Editing an antibody Fv against a TrmB domain protein

The target is the transcription regulator TrmB N-terminal domain-containing protein from a Thermoprotei archaeon.

Target sequence: MGEKSMTIPTDENKNKRDIDKLQLIKCIYNLNDLDIKVYKALTELRGATVKELAEKLNYSRSSIQKSLYKLISHKLVERKKILGKRNYKYLYYPLPFTISPEIKKAAKEILGIEL

Starting Fv, numbered sequentially along each chain: VH: QVQLTESGPGLVAPSQSLSITCTVSGFSLTDYDVHWVRQPPGKGLEWLVVIEDDGGTSYNSALKSRLSISKDNSKSQVFLKMNSLQTDDTAMYYCARFIGDDYWGQGTTLTVSS VL: DIELTQSPATLSVTPGDSVSLSCRASQSVRAYLHWYQQKSHESPRLLIKYANTRMSGIPSRFSGSGSGTDFTLSINSVETEDFGMYFCQQSYASPWTFGGGTKLEIK

Predicted starting complex, target first:
Amino acid sequence: MGEKSMTIPTDENKNKRDIDKLQLIKCIYNLNDLDIKVYKALTELRGATVKELAEKLNYSRSSIQKSLYKLISHKLVERKKILGKRNYKYLYYPLPFTISPEIKKAAKEILGIEL
Amino acid sequence: QVQLTESGPGLVAPSQSLSITCTVSGFSLTDYDVHWVRQPPGKGLEWLVVIEDDGGTSYNSALKSRLSISKDNSKSQVFLKMNSLQTDDTAMYYCARFIGDDYWGQGTTLTVSS
Amino acid sequence: DIELTQSPATLSVTPGDSVSLSCRASQSVRAYLHWYQQKSHESPRLLIKYANTRMSGIPSRFSGSGSGTDFTLSINSVETEDFGMYFCQQSYASPWTFGGGTKLEIK
């Protein structure tokens, strides 16, 4: 179900490279620290509800929801309705981030960063 | 201050029913789930049931036929009932708020003995 | 039901030793795995939530790691107040389940 939505790199070099990419995406999309924490938590949980994210990160549900909307608007997160016990629930999933060739070129030329 | 306090009968005969009340303070039952967990003497922890902020419930599958949970939001009380008690239901019974914040009651002992 | 198997059952150590406690799940719980400490005659206390998130007020010598089926609670330089029982608990699937526990005792 959520098992195929994203695979987290397992070795230390991949983890460092993913962190560098996240910091670049943070700047590109004007994300804040909470947005990055939410994305990382979704990767670790391989999908989560707002309630679960709020519990894991120690933030209010409203703050988590605002962050999720922002991440969805940037195609970094998607959501699916699931049938809950009484009401619909949304499960939020991280989407793989990709860096366009144009962004890779600009990062190398302007910032000296190889993506 | 967040507190949860269990109150129950202490000693009950086999085949009878248990009623335990969890009284909460410092938070509203409409905002938080409350769980019940038991621990037989000298043994591990067993999750029993949750009643969610919106009234939804989920039960331990092995015990579901004997358990029920309800709450009164205005009185800040959660009620656990267990039917057909056996001697192996002897345990400390806890109510708790789990995981996001960690609050447990002090527990109440139930002894099932003839 | 998801079974959680904790090992070892008992771990005898001298204060100052560093230790690792294992919890293995019978099927993946992703990162929905939590660690509790329980001292004699006390209610359990949550140490680590969601595999690796330390609760407020828990000393930095406690850390959690793992995902899927294999999880570890590490205690660097055990102190005398750390002796007691440690339980893992999963919240991935109903019914929620606890491991059988590991007793950390003075050698």
């Amino acid at each position: 179900m959520g098992e195929k939505s994203m695979t987290i790199p397992t070795d230390e070099n991949k983890n460092k490279r993913d962190i560098d990419k996240l910091q670049l995406i943070k700047c590109i999309y004007n994300l804040n620290d909470l947005d990055i924490k939410v994305y990382k938590a979704l990767t670790e949980l391989r999908g989560a509800t707002v309630k679960e994210l709020a519990e894991k990160l120690n933030y209010s549900r409203s703050s988590i929801q605002k962050s999720l909307y922002k991440l969805i608007s940037h195609k970094l997160v998607e959501r699916k309705k699931i049938l809950g016990k009484r009401n619909y629930k949304y499960l939020y999933y991280p989407l793989p981030f990709t860096i366009s060739p144009e962004i890779k070129k600009a990062a190398k030329e302007i910032l000296g960063i190889e993506l | 201050q967040v507190q949860l306090t269990e109150s129950g009968p202490g000693l009950v005969a086999p085949s009878q029913s248990l009623s335990i009340t969890c009284t909460v303070s410092g938070f509203s039952l409409t905002d938080y789930d409350v769980h019940w967990v038991r621990q037989p003497p000298g043994k591990g922890l067993e999750w029993l049931v949750v009643i969610e902020d919106d009234g939804g419930t989920s039960y331990n599958s092995a015990l579901k036929s004997r358990l029920s949970i309800s709450k009164d939001n205005s009185k800040s009380q959660v009620f656990l009932k267990m039917n057909s008690l056996q001697t192996d239901d002897t345990a400390m019974y806890y109510c708790a708020r789990f995981i996001g914040d960690d609050y447990w009651g002090q527990g109440t002992t139930l002894t099932v003995s003839s | 039901d998801i079974e959680l198997t904790q090992s070892p059952a008992t771990l005898s150590v001298t204060p100052g030793d560093s230790v690792s406690l294992s919890c293995r799940a019978s099927q993946s719980v992703r990162a929905y795995l939590h660690w509790y400490q329980q001292k004699s005659h006390e209610s359990p206390r949550l140490l680590i939530k969601y595999a690796n998130t330390r609760m407020s007020g828990i000393p930095s010598r406690f850390s959690g790691s793992g995902s899927g089926t294999d999880f570890t609670l590490s205690i660097n330089s055990v102190e005398t107040e750390d002796f007691g029982m440690y339980f893992c608990q999963q919240s991935y699937a109903s019914p929620w389940t606890f491991g059988g526990g590991t007793k950390l005792e003075i050698k």

All structures and binding outcomes here are computed predictions, untested by experiment.

The first step, VH D53G + VL Y50F, gives a far poorer predicted binder than the starting design. Originally, VH Asp53 in CDR-H2 forms a salt bridge with target Arg61, while VL Tyr50 in CDR-L2 lies against target Leu45, Glu55 and Lys56 and hydrogen bonds to Glu55. The variant cannot be placed reliably on the target. Losing either the carboxylate or the hydroxyl could be responsible. The starting design remains the current lead.

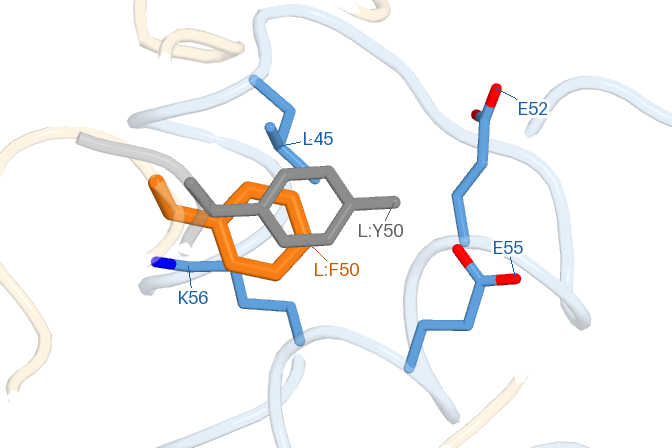
VL Y50F is overlaid on the earlier pose, with the old side chain gray, the new one orange, and target Leu45, Glu52, Glu55 and Lys56 blue. Each close-up shows one of several predicted models, with close polar atoms joined by dashes; the text counts only contacts that most of the models share.

With VH D54K + VL Y50D, the Fv is much less likely to bind, by the model. VH Asp54 only brushes target Arg86 and Asn87, but lysine would bring positive charge toward that arginine. Aspartate at VL 50 would remove the ring and put an acid near target Glu55. Either repulsion is plausible, though there is no dependable pose to inspect. Both edits are dropped.

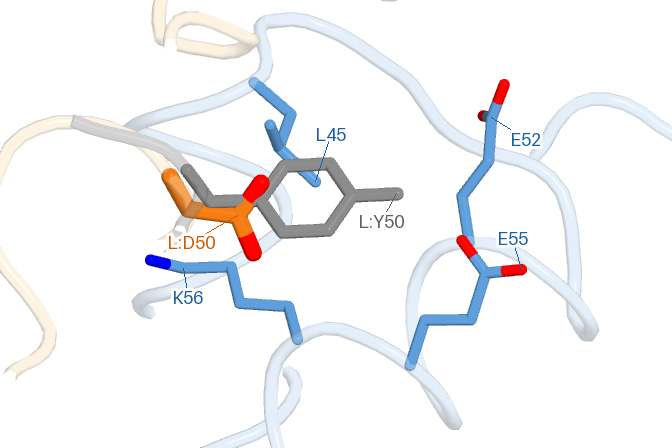
VL Y50D is overlaid on the earlier pose beside target Leu45, Glu52, Glu55 and Lys56.

Next, VH I99R makes a much poorer predicted binder. VH Ile99, in CDR-H3, grazes target Glu55, so arginine might seem to offer a salt bridge. Yet no convincing complex emerges, perhaps because a long, charged side chain fits badly within the loop. Isoleucine stays.

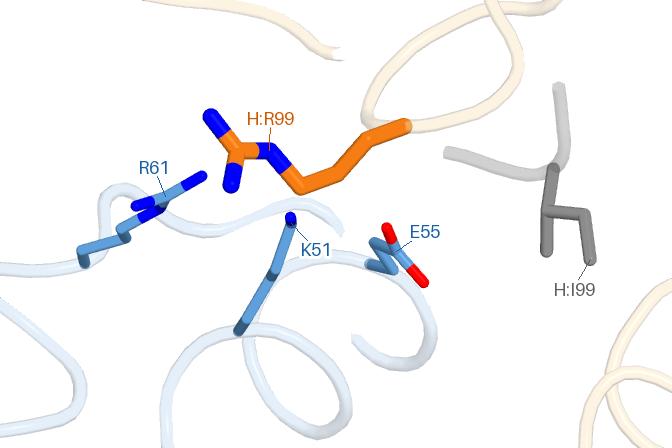
VH I99R is overlaid on the earlier pose with target Lys51, Glu55 and Arg61.

The pair VH G56I + VH G100L leaves the design far less likely to bind, by the model. VH Gly56 lies at the edge of target Arg86, and VH Gly100 just reaches target Glu55 and Asn58. Bulky replacements could crowd the interface or disfavor backbone shapes that glycine permits. The variant's placement is uncertain, and neither edit is kept.

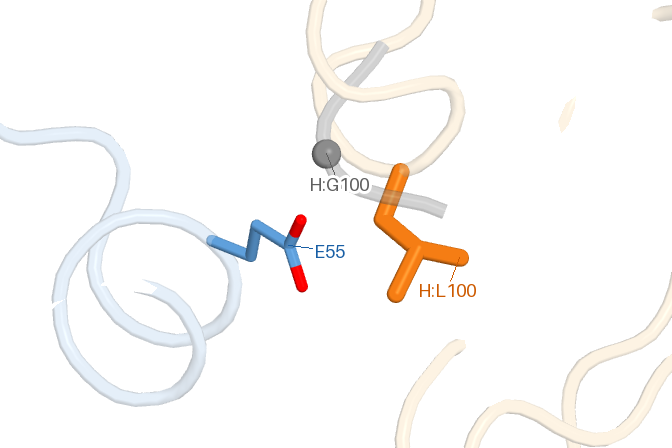
VH G100L is shown with target Glu55.

A far poorer predicted binder results from VH D33S. In CDR-H1, VH Asp33 makes a salt bridge with target Lys51, and with neutral serine the model finds no trustworthy pose. Because this edit comes alone, it suggests that the charge pair is an anchor. The current lead keeps its aspartate.

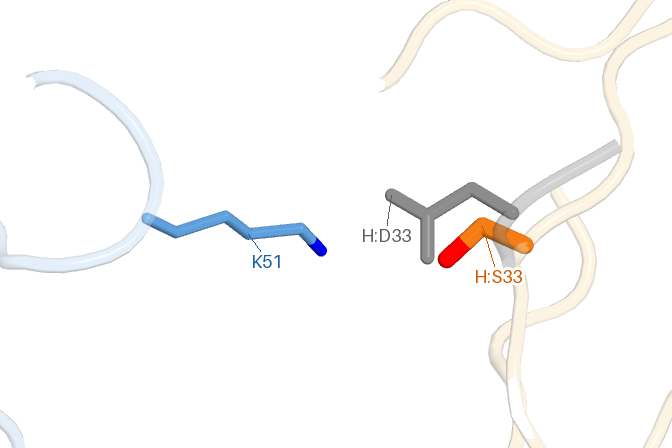
VH D33S is overlaid on the earlier pose next to target Lys51.

The edit VH S58D yields a better predicted binder. VH Ser58, in CDR-H2, hardly meets target Lys85, whereas aspartate rests against that lysine and forms a salt bridge with it. The gain probably comes from giving a nearby positive charge a partner. This variant becomes the current lead.

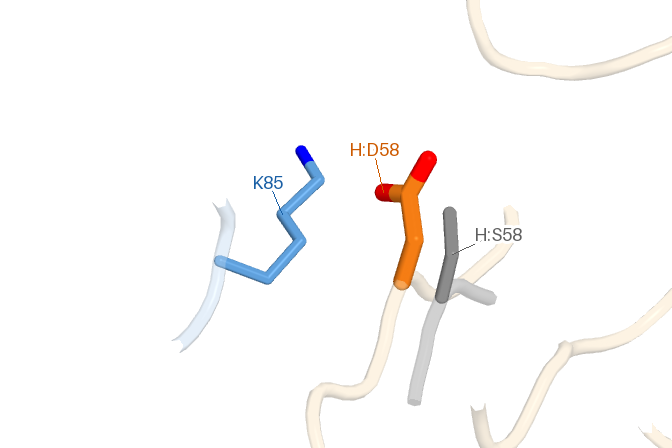
VH S58D is shown with target Lys85.

By the model, VH D33H + VL R30E makes binding much less likely. The first edit removes the acid paired with target Lys51. The second replaces VL Arg30 in CDR-L1, which leans on target Arg46 and hydrogen bonds to its backbone. No reliable pose remains. The earlier serine result casts suspicion on VH 33, but does not clear the VL edit, and both are discarded.

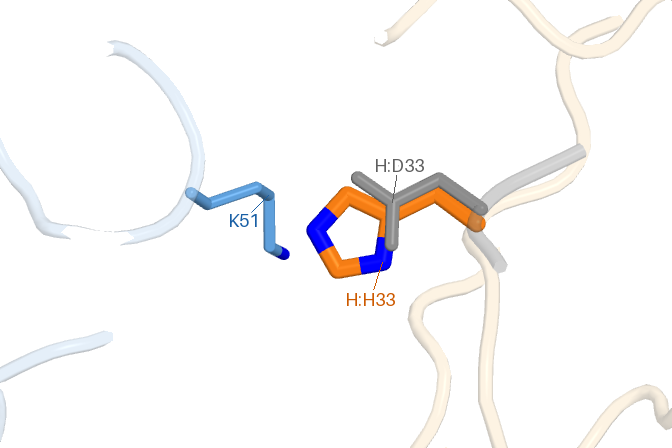
VH D33H is overlaid on the earlier pose next to target Lys51.

Combining VH G56D + VL R30N produces a better predicted binder. Where glycine offered little, VH Asp56 forms salt bridges with target Arg86 and Lys89 and a hydrogen bond with Asn87. VL Asn30 still lies against target Arg46, but bonds to the backbone of target Leu45 instead.

Neighbors adjust too. VH Glu52 gains salt bridges with target Lys51 and Lys89, and VH Asp54 settles against target Asn87, while packing is lost between VH Asp58 and target Lys85 and between VL Lys49 and target Lys56. Another acid facing this basic loop is an attractive explanation, although neither edit is tested alone. Both enter the current lead.

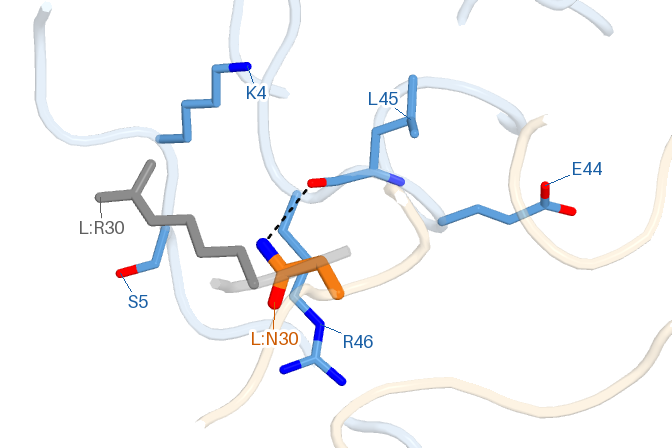
VL R30N is shown with target Lys4, Ser5, Glu44, Leu45 and Arg46.

After VL S91G, the Fv is less likely to bind, by the model. VL Ser91 in CDR-L3 only skims target Lys4, and glycine makes no lasting contact. Farther away, VH Asp54 loses its packing with target Asn87, and VH Asp56 its salt bridge with target Arg86. A more flexible loop may shift how the Fv sits. Serine is retained.

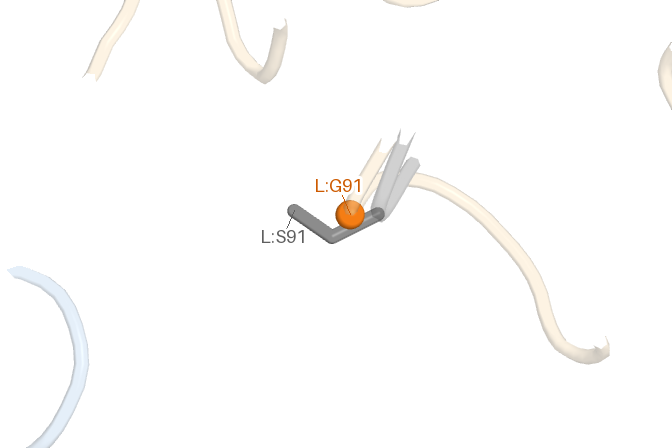
VL S91G is shown with no target residue close enough to draw.

The step VH E52D + VH D56G gives a much poorer predicted binder. In the current lead, VH Glu52 pairs with target Lys51, Lys85 and Lys89, and VH Asp56 engages target Arg86, Asn87 and Lys89. Shortening one acid and removing the other plausibly dismantles this network, and the variant has no well-defined placement. Neither edit carries forward.

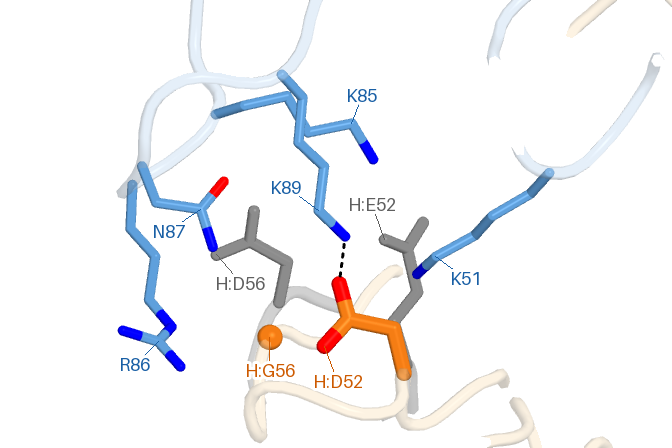
VH E52D + VH D56G is shown with target Lys51, Lys85, Arg86, Asn87 and Lys89.

With VH I99L, the design is about as likely to bind as before, by the model. Leucine, like isoleucine, makes only glancing contact with target Glu55. Their similar size and hydrophobicity probably make them interchangeable here, and the current lead is unchanged.

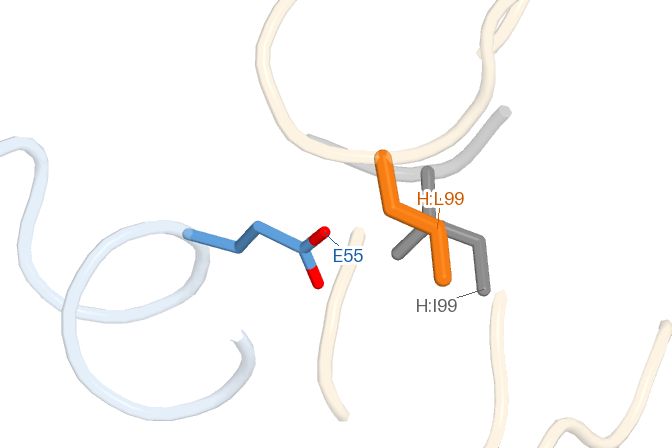
VH I99L is shown with target Glu55.

Introducing VH D31F + VH D58Y makes a far poorer predicted binder. At this stage, VH Asp31 scarcely reaches target Arg61, and VH Asp58 only brushes target Met1. Such faint contacts do not explain why the variant lacks a credible pose. Reduced negative charge opposite a basic surface is one possibility. Both aspartates stay.

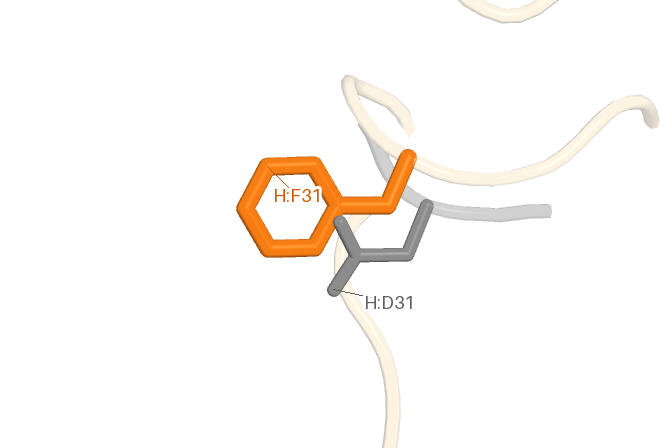
VH D31F is overlaid on the earlier pose, with no target residue close enough to draw.

The edit VH I99G leaves the Fv less likely to bind, by the model, and is set aside. The marginal contact with target Glu55 persists. However, VH Glu52 loses its salt bridges with target Lys51 and Lys85, and VH Asp56 trades its bridge with target Lys89 for a hydrogen bond to the Arg86 backbone. Taken with the arginine and leucine results, this suggests that VH 99 needs nonpolar bulk to support the surrounding loops.

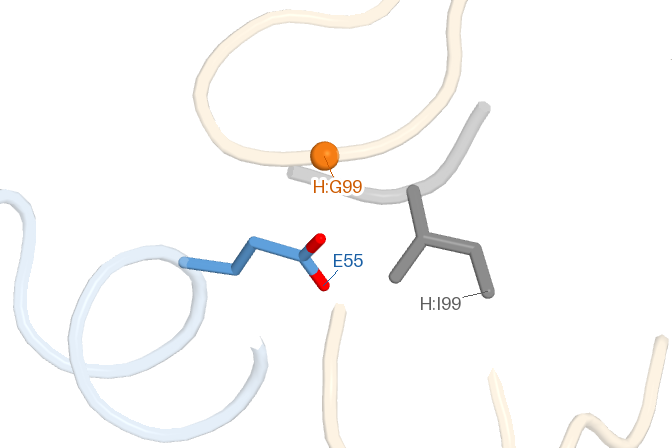
VH I99G is shown with target Glu55, the earlier binder overlaid on the new pose.

A much poorer predicted binder comes from VH D33Y + VH G100S. VH Tyr33 still presses against target Lys51 but cannot form a salt bridge. VH Glu52 and VH Asp53 also lose their bridges to that lysine, and the former loses target Lys85 as well. In return, VH Ser100 fits against target Glu55, the VH Thr57 backbone bonds to target Lys85, and VL Asn52 bonds to target Lys56. These additions apparently cannot replace the charge pairs, and both edits are dropped.

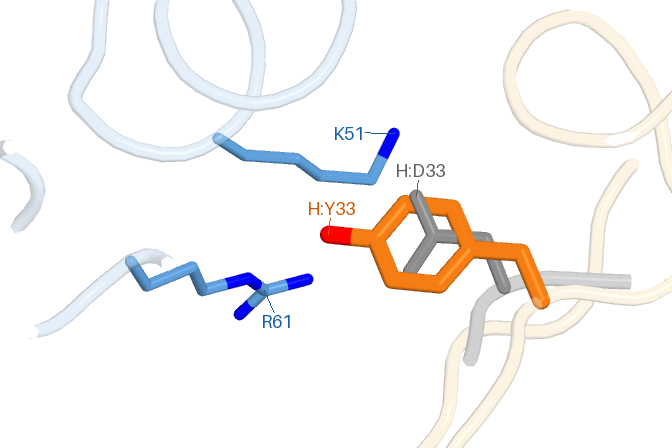
VH D33Y is shown with target Lys51 and Arg61.

On its own, VL Y50D makes binding far less likely, by the model. Tyrosine covers target Leu45, Glu55 and Lys56 and hydrogen bonds to Glu55, whereas the aspartate variant finds no secure pose. This isolates an edit seen earlier in a pair: a small acid seems ill suited to a helical patch that combines nonpolar surface with a glutamate. Tyrosine remains.

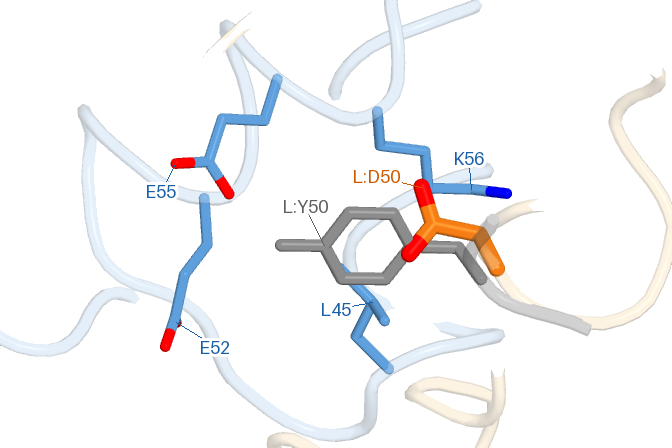
VL Y50D is overlaid on the earlier pose beside target Leu45, Glu52, Glu55 and Lys56.

With VL Y32R + VL T53I, the design is a better predicted binder. VL Tyr32 in CDR-L1 sits against target Lys4, Leu45 and Glu52, hydrogen bonding to Glu52 and the Gly47 backbone. Arginine keeps the Leu45 packing and the Gly47 bond, adds a bond to the Leu45 backbone, and forms a salt bridge with target Glu52. In CDR-L2, VL Ile53 nestles against target Lys56, which threonine only grazes in the current lead.

There are costs: the salt bridges from VH Glu52 to target Lys85 and from VH Asp56 to target Arg86 disappear, as does the bond from VL Asn30 to target Leu45. The new charge pairing and packing presumably outweigh these, though the credit cannot be divided. Both edits are kept.

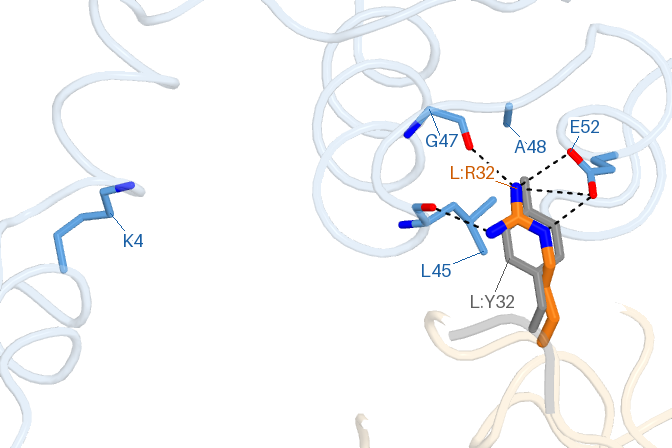
VL Y32R is shown with target Lys4, Leu45, Gly47, Ala48 and Glu52.

The best design overall carries VH G56D + VH S58D + VL R30N + VL Y32R + VL T53I. It is a far better predicted binder than the start, with a confidently modelled interface.

Final sequence: VH: QVQLTESGPGLVAPSQSLSITCTVSGFSLTDYDVHWVRQPPGKGLEWLVVIEDDGDTDYNSALKSRLSISKDNSKSQVFLKMNSLQTDDTAMYYCARFIGDDYWGQGTTLTVSS VL: DIELTQSPATLSVTPGDSVSLSCRASQSVNARLHWYQQKSHESPRLLIKYANIRMSGIPSRFSGSGSGTDFTLSINSVETEDFGMYFCQQSYASPWTFGGGTKLEIK

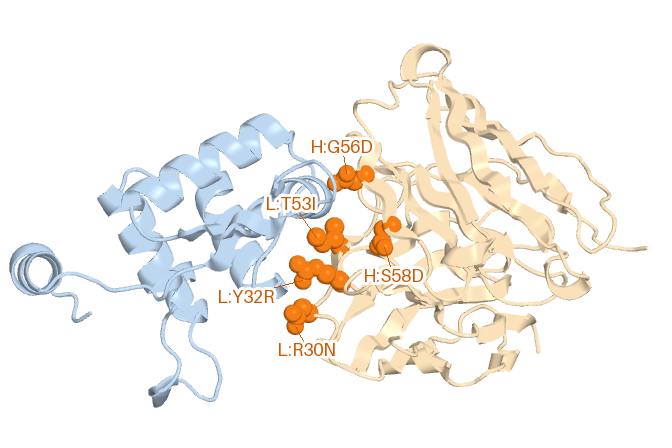
The final complex shows the target in pale blue, the binder in pale orange, and side chains that differ from the start as orange spheres.

Opposite the target's basic residues, the predictions favor an acidic VH. VH Asp33 and Asp53 hold target Lys51, the latter also reaching target Arg61, while VH Glu52, Asp54 and Asp56 engage the target stretch from Lys85 to Lys89. VH Asp58 helps when introduced, although its salt bridge does not persist.

In VL, they favor tyrosine at 50 against the target helices and framework Lys49 bonding to target Glu55 and Asn58. VL Asn30 on target Arg46, VL Arg32 facing target Glu52 and nonpolar VL Ile53 on target Lys56 complete the surface, each supported only as part of a paired edit. The predictions argue against removing the acid at VH 33, putting one at VL 50, using glycine at VL 91, or replacing the aliphatic side chain at VH 99 with arginine or glycine.